Q: What chemical problem does this site on the ArnR1-like winged helix-turn-helix domain-containing protein from Nitrososphaerota pose?

A: Its helices and strands mix positive and negative charges with exposed nonpolar side chains. A binder has to cover the greasy patches while compensating any charged groups it takes out of water.

Q: The target sequence is: MKYRSRTDITAQILEAANGGCTKAKIMYRTFLSYVQLRHYFVLLVEKDLLEYDGATQTYKTTDKGHRFIQAYNQIGGFIAARQERRGQQYQRAFKTR

The starting antibody Fv is: VH: QVQLQESGAEVMKPGASVKISCKATGYNINFDEIEWMKQRPGGGLEYIGEIDAGMGYTYYNEKFKGKATFTADTSSNTAYMQLSSLTSEDSAVYYCARYVNGTTYWGQGTTLTVSS VL: DIELTQSPATLSVTPGDSVSLSCRASQSIYRVLHWYQQKSHEPPRLLIKYASKTISGIPSRFSGSGSGTDFTLSINSVETEDFGMYFCGQDRVLPVTFGGGTKLEIK

A model of the two together, with the target as the first chain:
Amino acid sequence: MKYRSRTDITAQILEAANGGCTKAKIMYRTFLSYVQLRHYFVLLVEKDLLEYDGATQTYKTTDKGHRFIQAYNQIGGFIAARQERRGQQYQRAFKTR
Amino acid sequence: QVQLQESGAEVMKPGASVKISCKATGYNINFDEIEWMKQRPGGGLEYIGEIDAGMGYTYYNEKFKGKATFTADTSSNTAYMQLSSLTSEDSAVYYCARYVNGTTYWGQGTTLTVSS
Amino acid sequence: DIELTQSPATLSVTPGDSVSLSCRASQSIYRVLHWYQQKSHEPPRLLIKYASKTISGIPSRFSGSGSGTDFTLSINSVETEDFGMYFCGQDRVLPVTFGGGTKLEIK
């Protein structure tokens, strides 16, 4: 069972919406329920991480949203690099259980 | 330029059903949801639920499950709400609304009167 | 369901007065709170979105503030066309909910 933090889900939404994307495609790409997507979207737009384009009826990651993705990946890179030797062991042990 | 046009006022008898329409212009209902609200005399607003026609999803406020049913016809860009088993408690003004990103455009409202 | 409590229920003022309307949420909704105006026999009209964001075509005398659970709509120098009902609404969490409204009336 794969658990996703709120920050993980936010990054996935913002990555899916890069360059502009319909709500339906974002939901498909992120594996969110309709209610989850509805709740995340209003929050992310309020935080200015995601913006709505009424002319195309699409959602697009903002410049602030891109900075969020960069920070998210940098933190993940630090953790992955420090844990790479042990992380491969952990992933194999968890998956085989 | 975005407009939501609802069907006209209805007078109905208890036990009947009614179908209210909401035609959108300047906006494609296939990409964003249409919401439905009820406003009784005295001014209180209640959210009934919403339909996202393109995604094939409906959400109903628990209070209205079994009372309201949402459908849509994307070829005519029109959303519908059916109210069943009408009682005097269903007498109200019903609004459709485009509720995207905190921006809401309201239909003009459909007055429903249920009288014996 | 998130409950929104508006106060006062009625506010009697003279044109030119400045007023504040309160909306309180039963739990944090961040800034996902919207303000609507409704005049008799008309649909609601959006005044402020996301607690404080302005809407094109709405007079600048309307402003909003707050976050979390406490929100305020301010009207600087009320004009005669401003009398009517004011509702807050939230869509942070489904179902969407509305406050009971504040009636702004001429004194």

How should I read your answers?

A: The structures and binding outcomes are all computed, not measured. Binder residues carry VH or VL, and unprefixed residues are the target's. Numbering runs sequentially along each chain, with no antibody scheme. Each trial edits the template, meaning the best design so far.

Q: The first trial combines VH F31Y, VL Y30E and VL R92Y. VH F31 lies against Q57, both VL residues touch L43, and VL R92 hydrogen-bonds to the H39 backbone. How would you describe the impact on binding?

A: Positive, by prediction, so this becomes the template. VH Y31 stays against Q57, while VL Y92 rests on H39 with a backbone hydrogen bond. VL E30 forms a salt bridge with K47, despite sitting near the like-charged E46, and VL K53 now engages D48 and the E46 backbone. The new charge pairs may outweigh some lost contacts at R38 and H39, but no single edit is isolated.

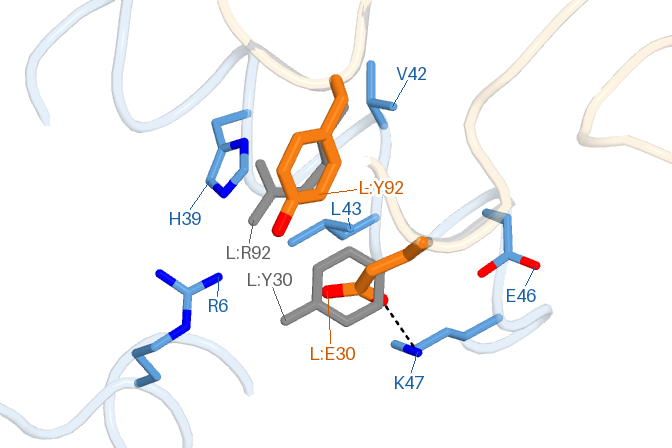
VL R92Y and VL Y30E near H39, L43, E46 and K47, with old side chains gray, new ones orange and target residues blue. These views use one predicted model apiece and draw its polar contacts as dashes; a bond that most other predictions lack is treated as absent in the text.

Q: VH G54, in CDR-H2, has no consistent target contact. What happens to binding in the VH G54E variant?

A: It is predicted to stay put, and the template is unchanged. The glutamate hydrogen-bonds to T22 and touches A24, perhaps only repaying the cost of shedding water.

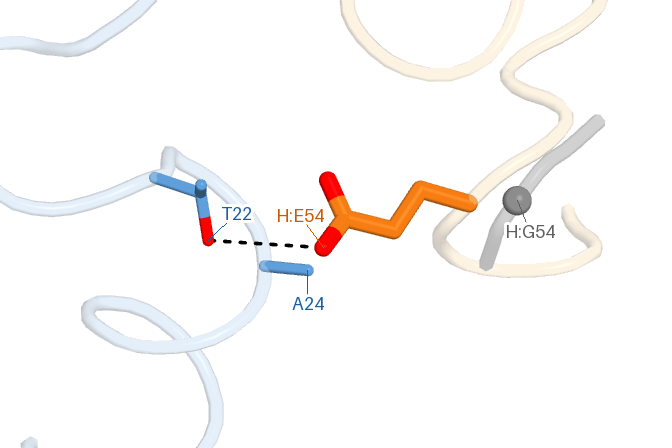
VH G54E beside T22 and A24.

Q: VH M55 lies across K23, A24, M27 and Y34, VH N101 grazes G54 and A55, and VL L94 leans on R38. What happens to affinity when VH M55Y, VH N101Q and VL L94Q are introduced?

A: Predicted affinity falls, so the edits are dropped. The binder shifts: VH Y55 keeps only A24 and Y34, VH Q101 hydrogen-bonds to Y59 and the F41 backbone, and VL Q94 moves to V35. Lost packing around K23, M27 and R38 could be responsible, though the blame cannot be divided.

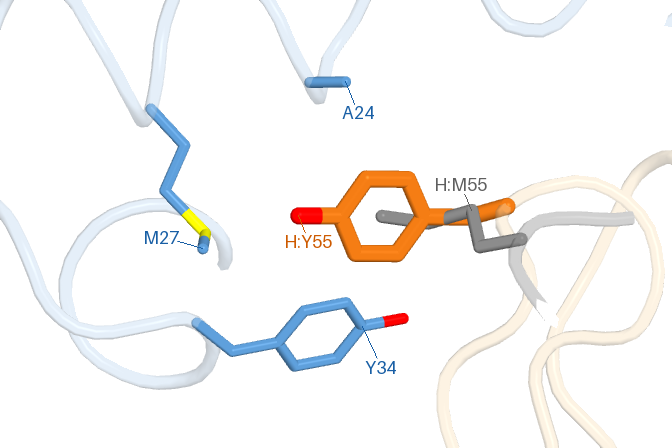
VH M55Y near A24, M27 and Y34, with the old binder laid onto the new pose.

Q: VH Y31, in CDR-H1, touches Q57. Evaluate the reversion VH Y31F: better binder, worse binder, or equivalent?

A: Equivalent, as modelled, so tyrosine stays. Phenylalanine touches both Q57 and T22. The hydroxyl seems dispensable, which suggests that the first trial's gain comes from one or both VL edits.

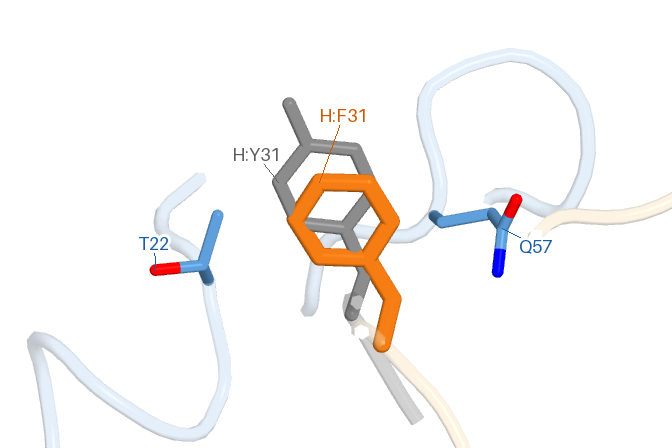
VH Y31F beside T22 and Q57.

Q: VL R31, in CDR-L1, rests against E46. How would you describe the impact of VL R31K on binding?

A: Negligible, by prediction, and arginine is retained. Lysine makes the same contact, so either long, positive side chain appears to suit this acidic neighbor.

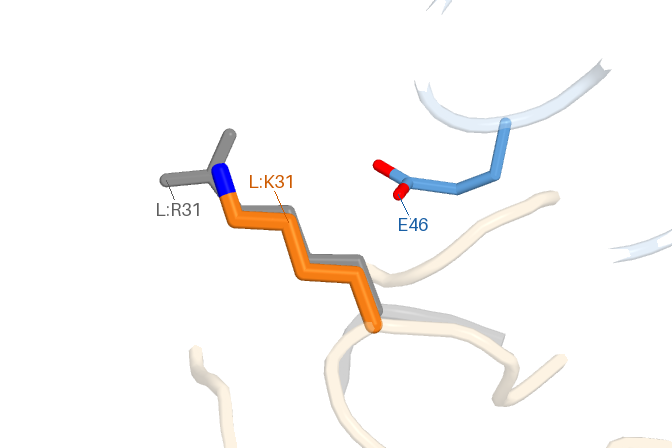
VL R31K beside E46.

Q: VH Y57, in CDR-H2, sits against Y34. What happens to binding in the VH Y57F variant?

A: It is expected to stay put, and the template keeps tyrosine. Phenylalanine touches Y34 and M27, so the hydroxyl probably adds little.

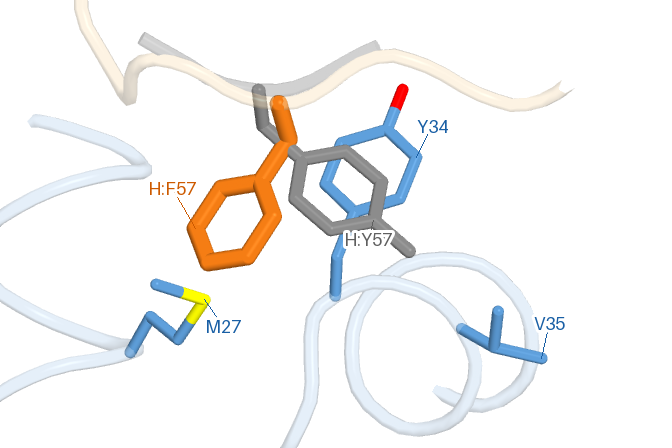
VH Y57F near M27, Y34 and V35.

Q: VH Y31 meets Q57, VH M55 spans K23, A24, M27 and Y34, and VH Y57 also meets Y34. What happens to affinity with VH Y31P, VH M55W and VH Y57L together?

A: Predicted affinity falls sharply, and none is kept. No reliable bound arrangement emerges, leaving no contacts to interpret. Proline might distort CDR-H1, or tryptophan might be too bulky where flexible methionine fits.

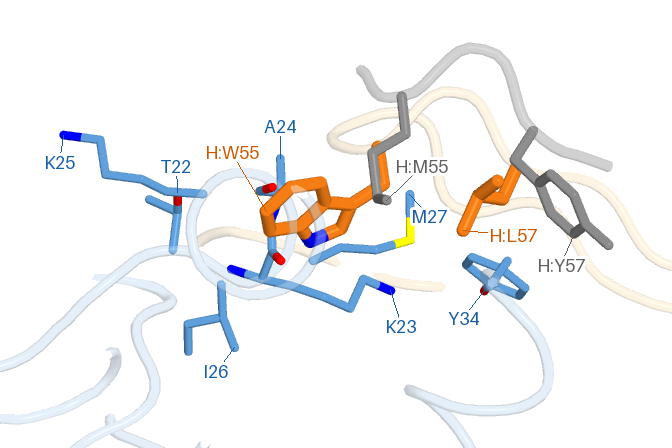
VH M55W and VH Y57L near K23, A24, M27 and Y34, with the variant laid onto the template's pose.

Q: VH E33 forms salt bridges with K23 and R38, VH D52 pairs with K23 and touches Y34, and VL Y92 engages H39. Evaluate VH E33W, VH D52E and VL Y92N together: better binder, worse binder, or equivalent?

A: A much worse binder, by prediction, so the template stands. The variant cannot be placed with confidence. Swapping an acid for a large neutral ring between positive charges is a plausible cause, but the other edits may contribute.

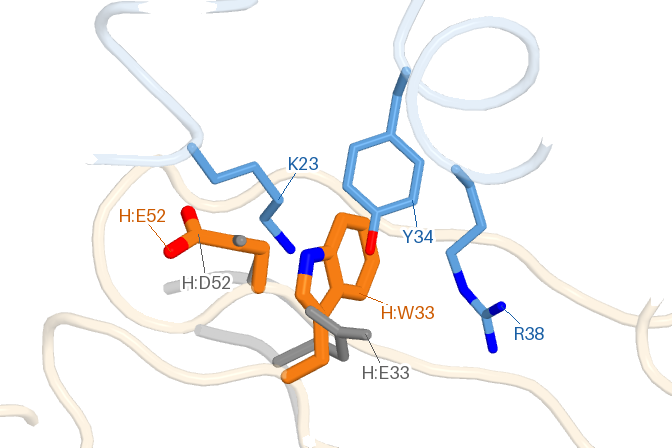
VH E33W and VH D52E near K23, Y34 and R38, with the variant laid onto the template's pose.

Q: VH N28, in CDR-H1, has a backbone hydrogen bond to Q57. How would you describe the impact of VH N28S on binding?

A: Negligible, as computed, so asparagine stays. Serine preserves the bond, as is reasonable for an interaction made through the main chain.

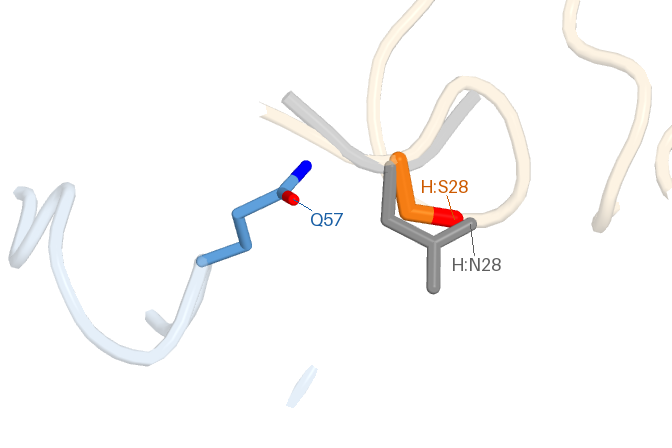
VH N28S beside Q57.

Q: VH D32 hydrogen-bonds to Y52 and Q57, VH M55 covers the patch around M27, and VL Y50 lies on V45 and E46. What happens to binding with VH D32I, VH M55V and VL Y50K?

A: It is predicted to go down steeply, and the edits are discarded. The complex is too uncertain to describe. Isoleucine lacks side-chain hydrogen bonds, valine has less reach than methionine, and lysine has no ring, and any of these could matter.

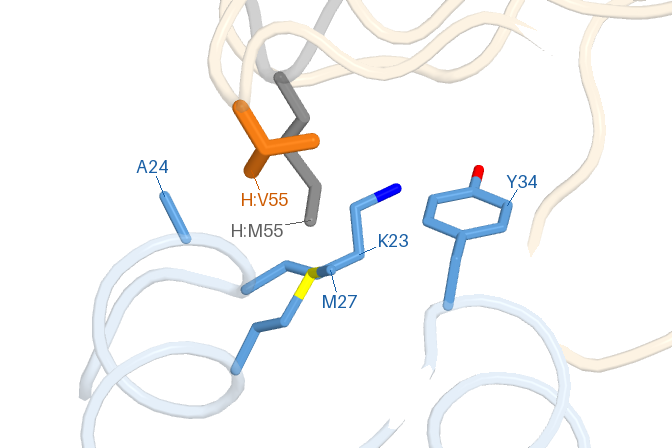
VH M55V near K23, A24, M27 and Y34.

Q: VL D91, in CDR-L3, forms a salt bridge with R38 and touches V42. What happens to affinity when VL D91L is introduced?

A: Modelled affinity holds steady, and aspartate remains. Leucine only brushes R38 and V42. The salt bridge may be expendable because VH acids also pair with R38.

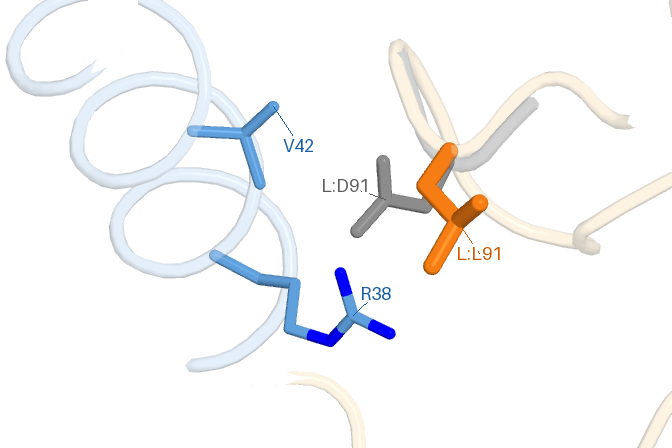
VL D91L beside R38 and V42.

Q: In the same loop, VL L94 leans on R38. Evaluate VL L94S: better binder, worse binder, or equivalent?

A: A worse binder, by prediction, so leucine stays. Serine hardly reaches R38, and the VL D91 salt bridge disappears. Since that bridge looks expendable, lost nonpolar contact with the arginine is the likelier cause. This also fits the poorer combination containing VL L94Q.

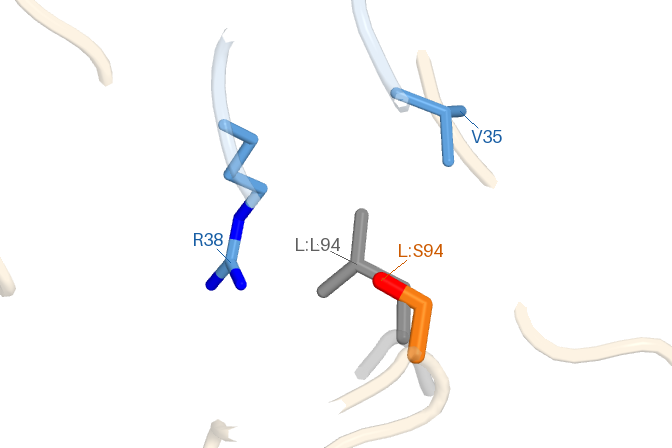
VL L94S beside V35 and R38.

Q: Returning to VH Y57 and its contact with Y34, how would you describe the impact of VH Y57S on binding?

A: Negligible, as modelled, and the template is unchanged. Even serine touches Y34. With phenylalanine also tolerated, this position seems to need neither a hydroxyl nor a ring.

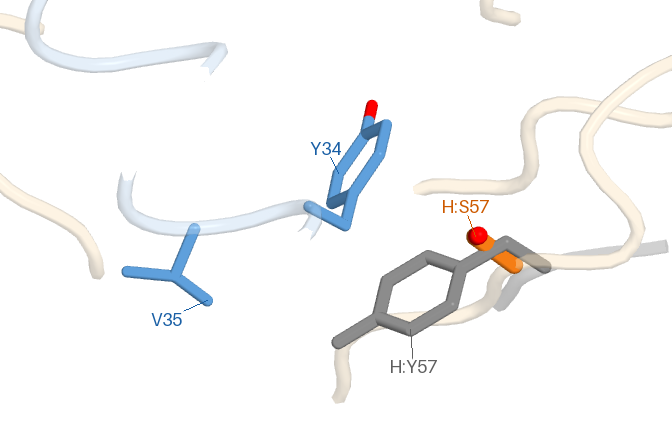
VH Y57S beside Y34 and V35.

Q: VL D91 still pairs with R38 and touches V42. What happens to binding in the VL D91N variant?

A: It is predicted to stay put, so the edit is not adopted. Asparagine keeps the V42 contact without the salt bridge. Like leucine, it suggests that charge is optional here.

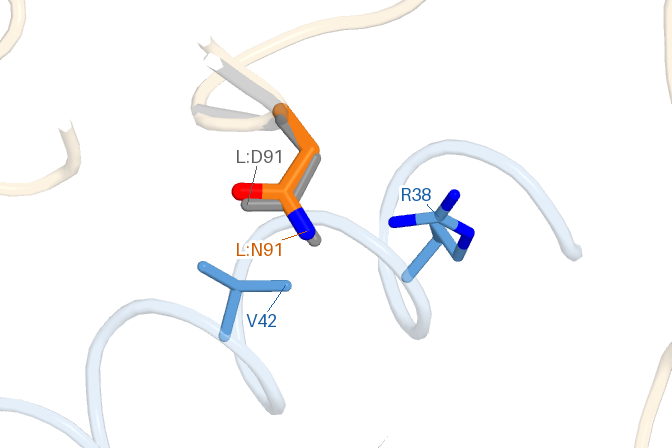
VL D91N beside R38 and V42.

Q: VL Y50, in CDR-L2, lies on V45 and E46. What happens to affinity when VL Y50Q is introduced?

A: Predicted affinity falls sharply, and tyrosine stays. There is no trustworthy bound structure, but this edit acts alone, so the broad ring probably gives support against the helix that glutamine cannot. Losing that ring could also explain the combination containing VL Y50K.

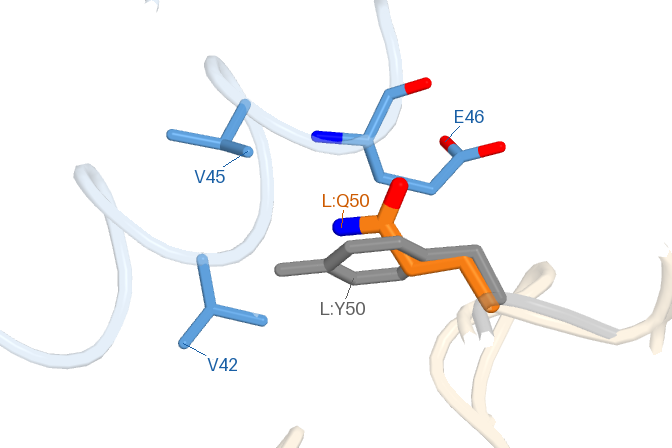
VL Y50Q near V42, V45 and E46, with the variant laid onto the template's pose.

Q: VH Y27, in CDR-H1, rests against Q57. Evaluate VH Y27T: better binder, worse binder, or equivalent?

A: A worse binder, as computed, and it is set aside. Threonine makes no lasting target contact. VH N28 and VH D32 lose their hydrogen bonds to Q57, and VH D32 trades its bond to Y52 for one to Y59, while VH N30 gains a backbone bond to Q57. The ring may help organize this loop.

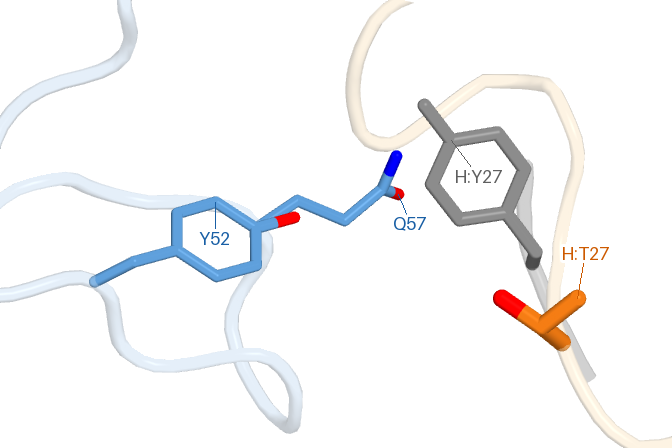
VH Y27T near Y52 and Q57.

Q: VH D52 pairs with K23 and touches Y34. In CDR-H3, VH R98 grazes Y52 and Y59, and VH V100 grazes Y52 and G54. How would you describe the impact of VH D52Q, VH R98Y and VH V100I on binding?

A: Strongly negative, by prediction, so none carries forward. The binder has no dependable placement. Losing the charge facing K23 may matter, although the CDR-H3 edits cannot be ruled out.

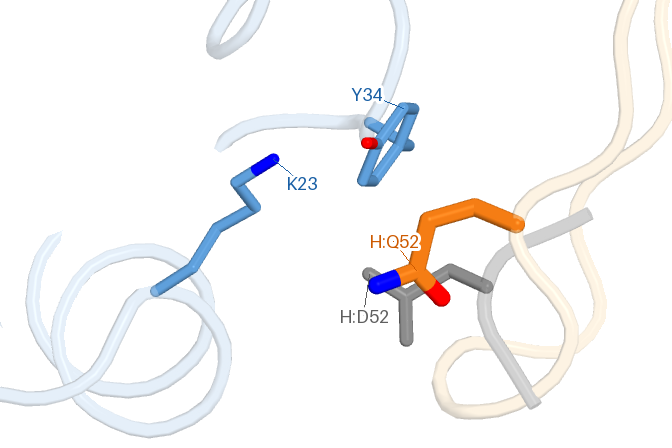
VH D52Q beside K23 and Y34.

Q: Starting from that faint contact of VH V100 with Y52 and G54, what happens to affinity when VH V100R is introduced alone?

A: Predicted affinity rises, and this becomes the template. Arginine lies against Y52 and hydrogen-bonds to it. VH Y99 also gains packing and a hydrogen bond with R38, and VH M55 reaches L37. Arginine's length and polar tip plausibly supply what valine cannot, enough to offset losing the VH Y27 and VH N28 contacts with Q57 and the VH D32 bond to Y52.

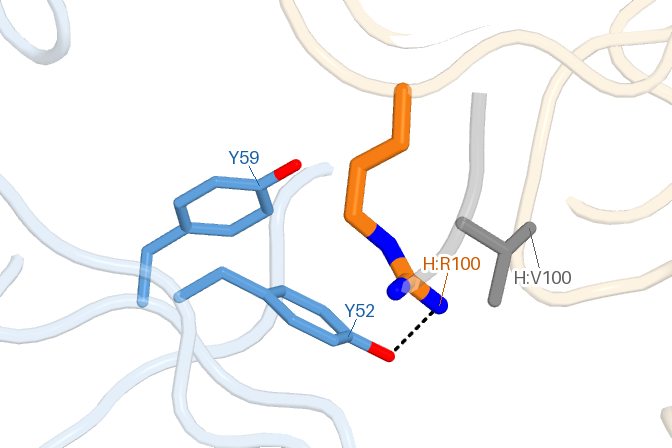
VH V100R near Y52 and Y59, with the old binder laid onto the new pose.

Q: Which design is best overall?

A: The one carrying VH F31Y, VH V100R, VL Y30E and VL R92Y. It is predicted to bind far better than the start, with a confidently modelled interface.

Its sequence is: VH: QVQLQESGAEVMKPGASVKISCKATGYNINYDEIEWMKQRPGGGLEYIGEIDAGMGYTYYNEKFKGKATFTADTSSNTAYMQLSSLTSEDSAVYYCARYRNGTTYWGQGTTLTVSS VL: DIELTQSPATLSVTPGDSVSLSCRASQSIERVLHWYQQKSHEPPRLLIKYASKTISGIPSRFSGSGSGTDFTLSINSVETEDFGMYFCGQDYVLPVTFGGGTKLEIK

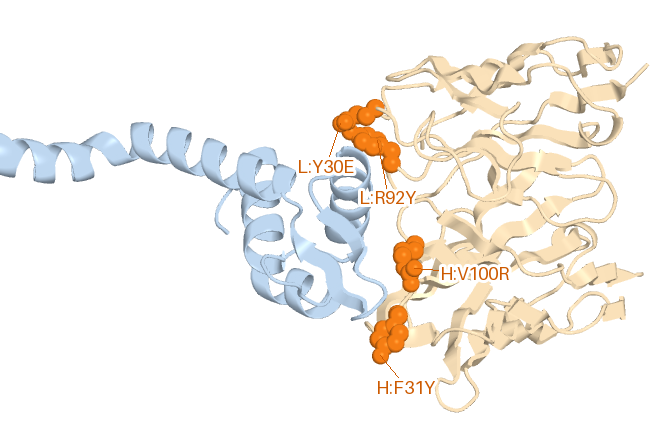
The whole final complex, with the target pale blue, the binder pale orange and side chains that differ from the start as orange spheres.

Q: What does this target want from a binder?

A: The predictions favor tyrosine at VL 50 against V42, V45 and E46, a nonpolar side chain like leucine at VL 94 against R38, and a long hydrogen-bond donor like arginine at VH 100 against Y52. Single edits support each. Tyrosine also beats threonine at VH 27, although its Q57 contact is absent from the final design.

Around K23 and R38, the modelled interface has acids at VH 33, 35, 50 and 52, with flexible VH M55 covering the adjoining patch. The predictions also favor VL E30 near K47 together with VL Y92 on H39. These preferences rest on contacts or combined edits, so each is less certain.

VH 28, 31, 54 and 57 and VL 31 and 91 tolerate the single edits tried, so an added hydrogen bond or a lost salt bridge need not change predicted binding. The predictions argue against giving up the VL Y50 ring, putting small polar residues at VL 94 or VH 27, and making combined edits that replace VH M55 or disturb the acids facing K23.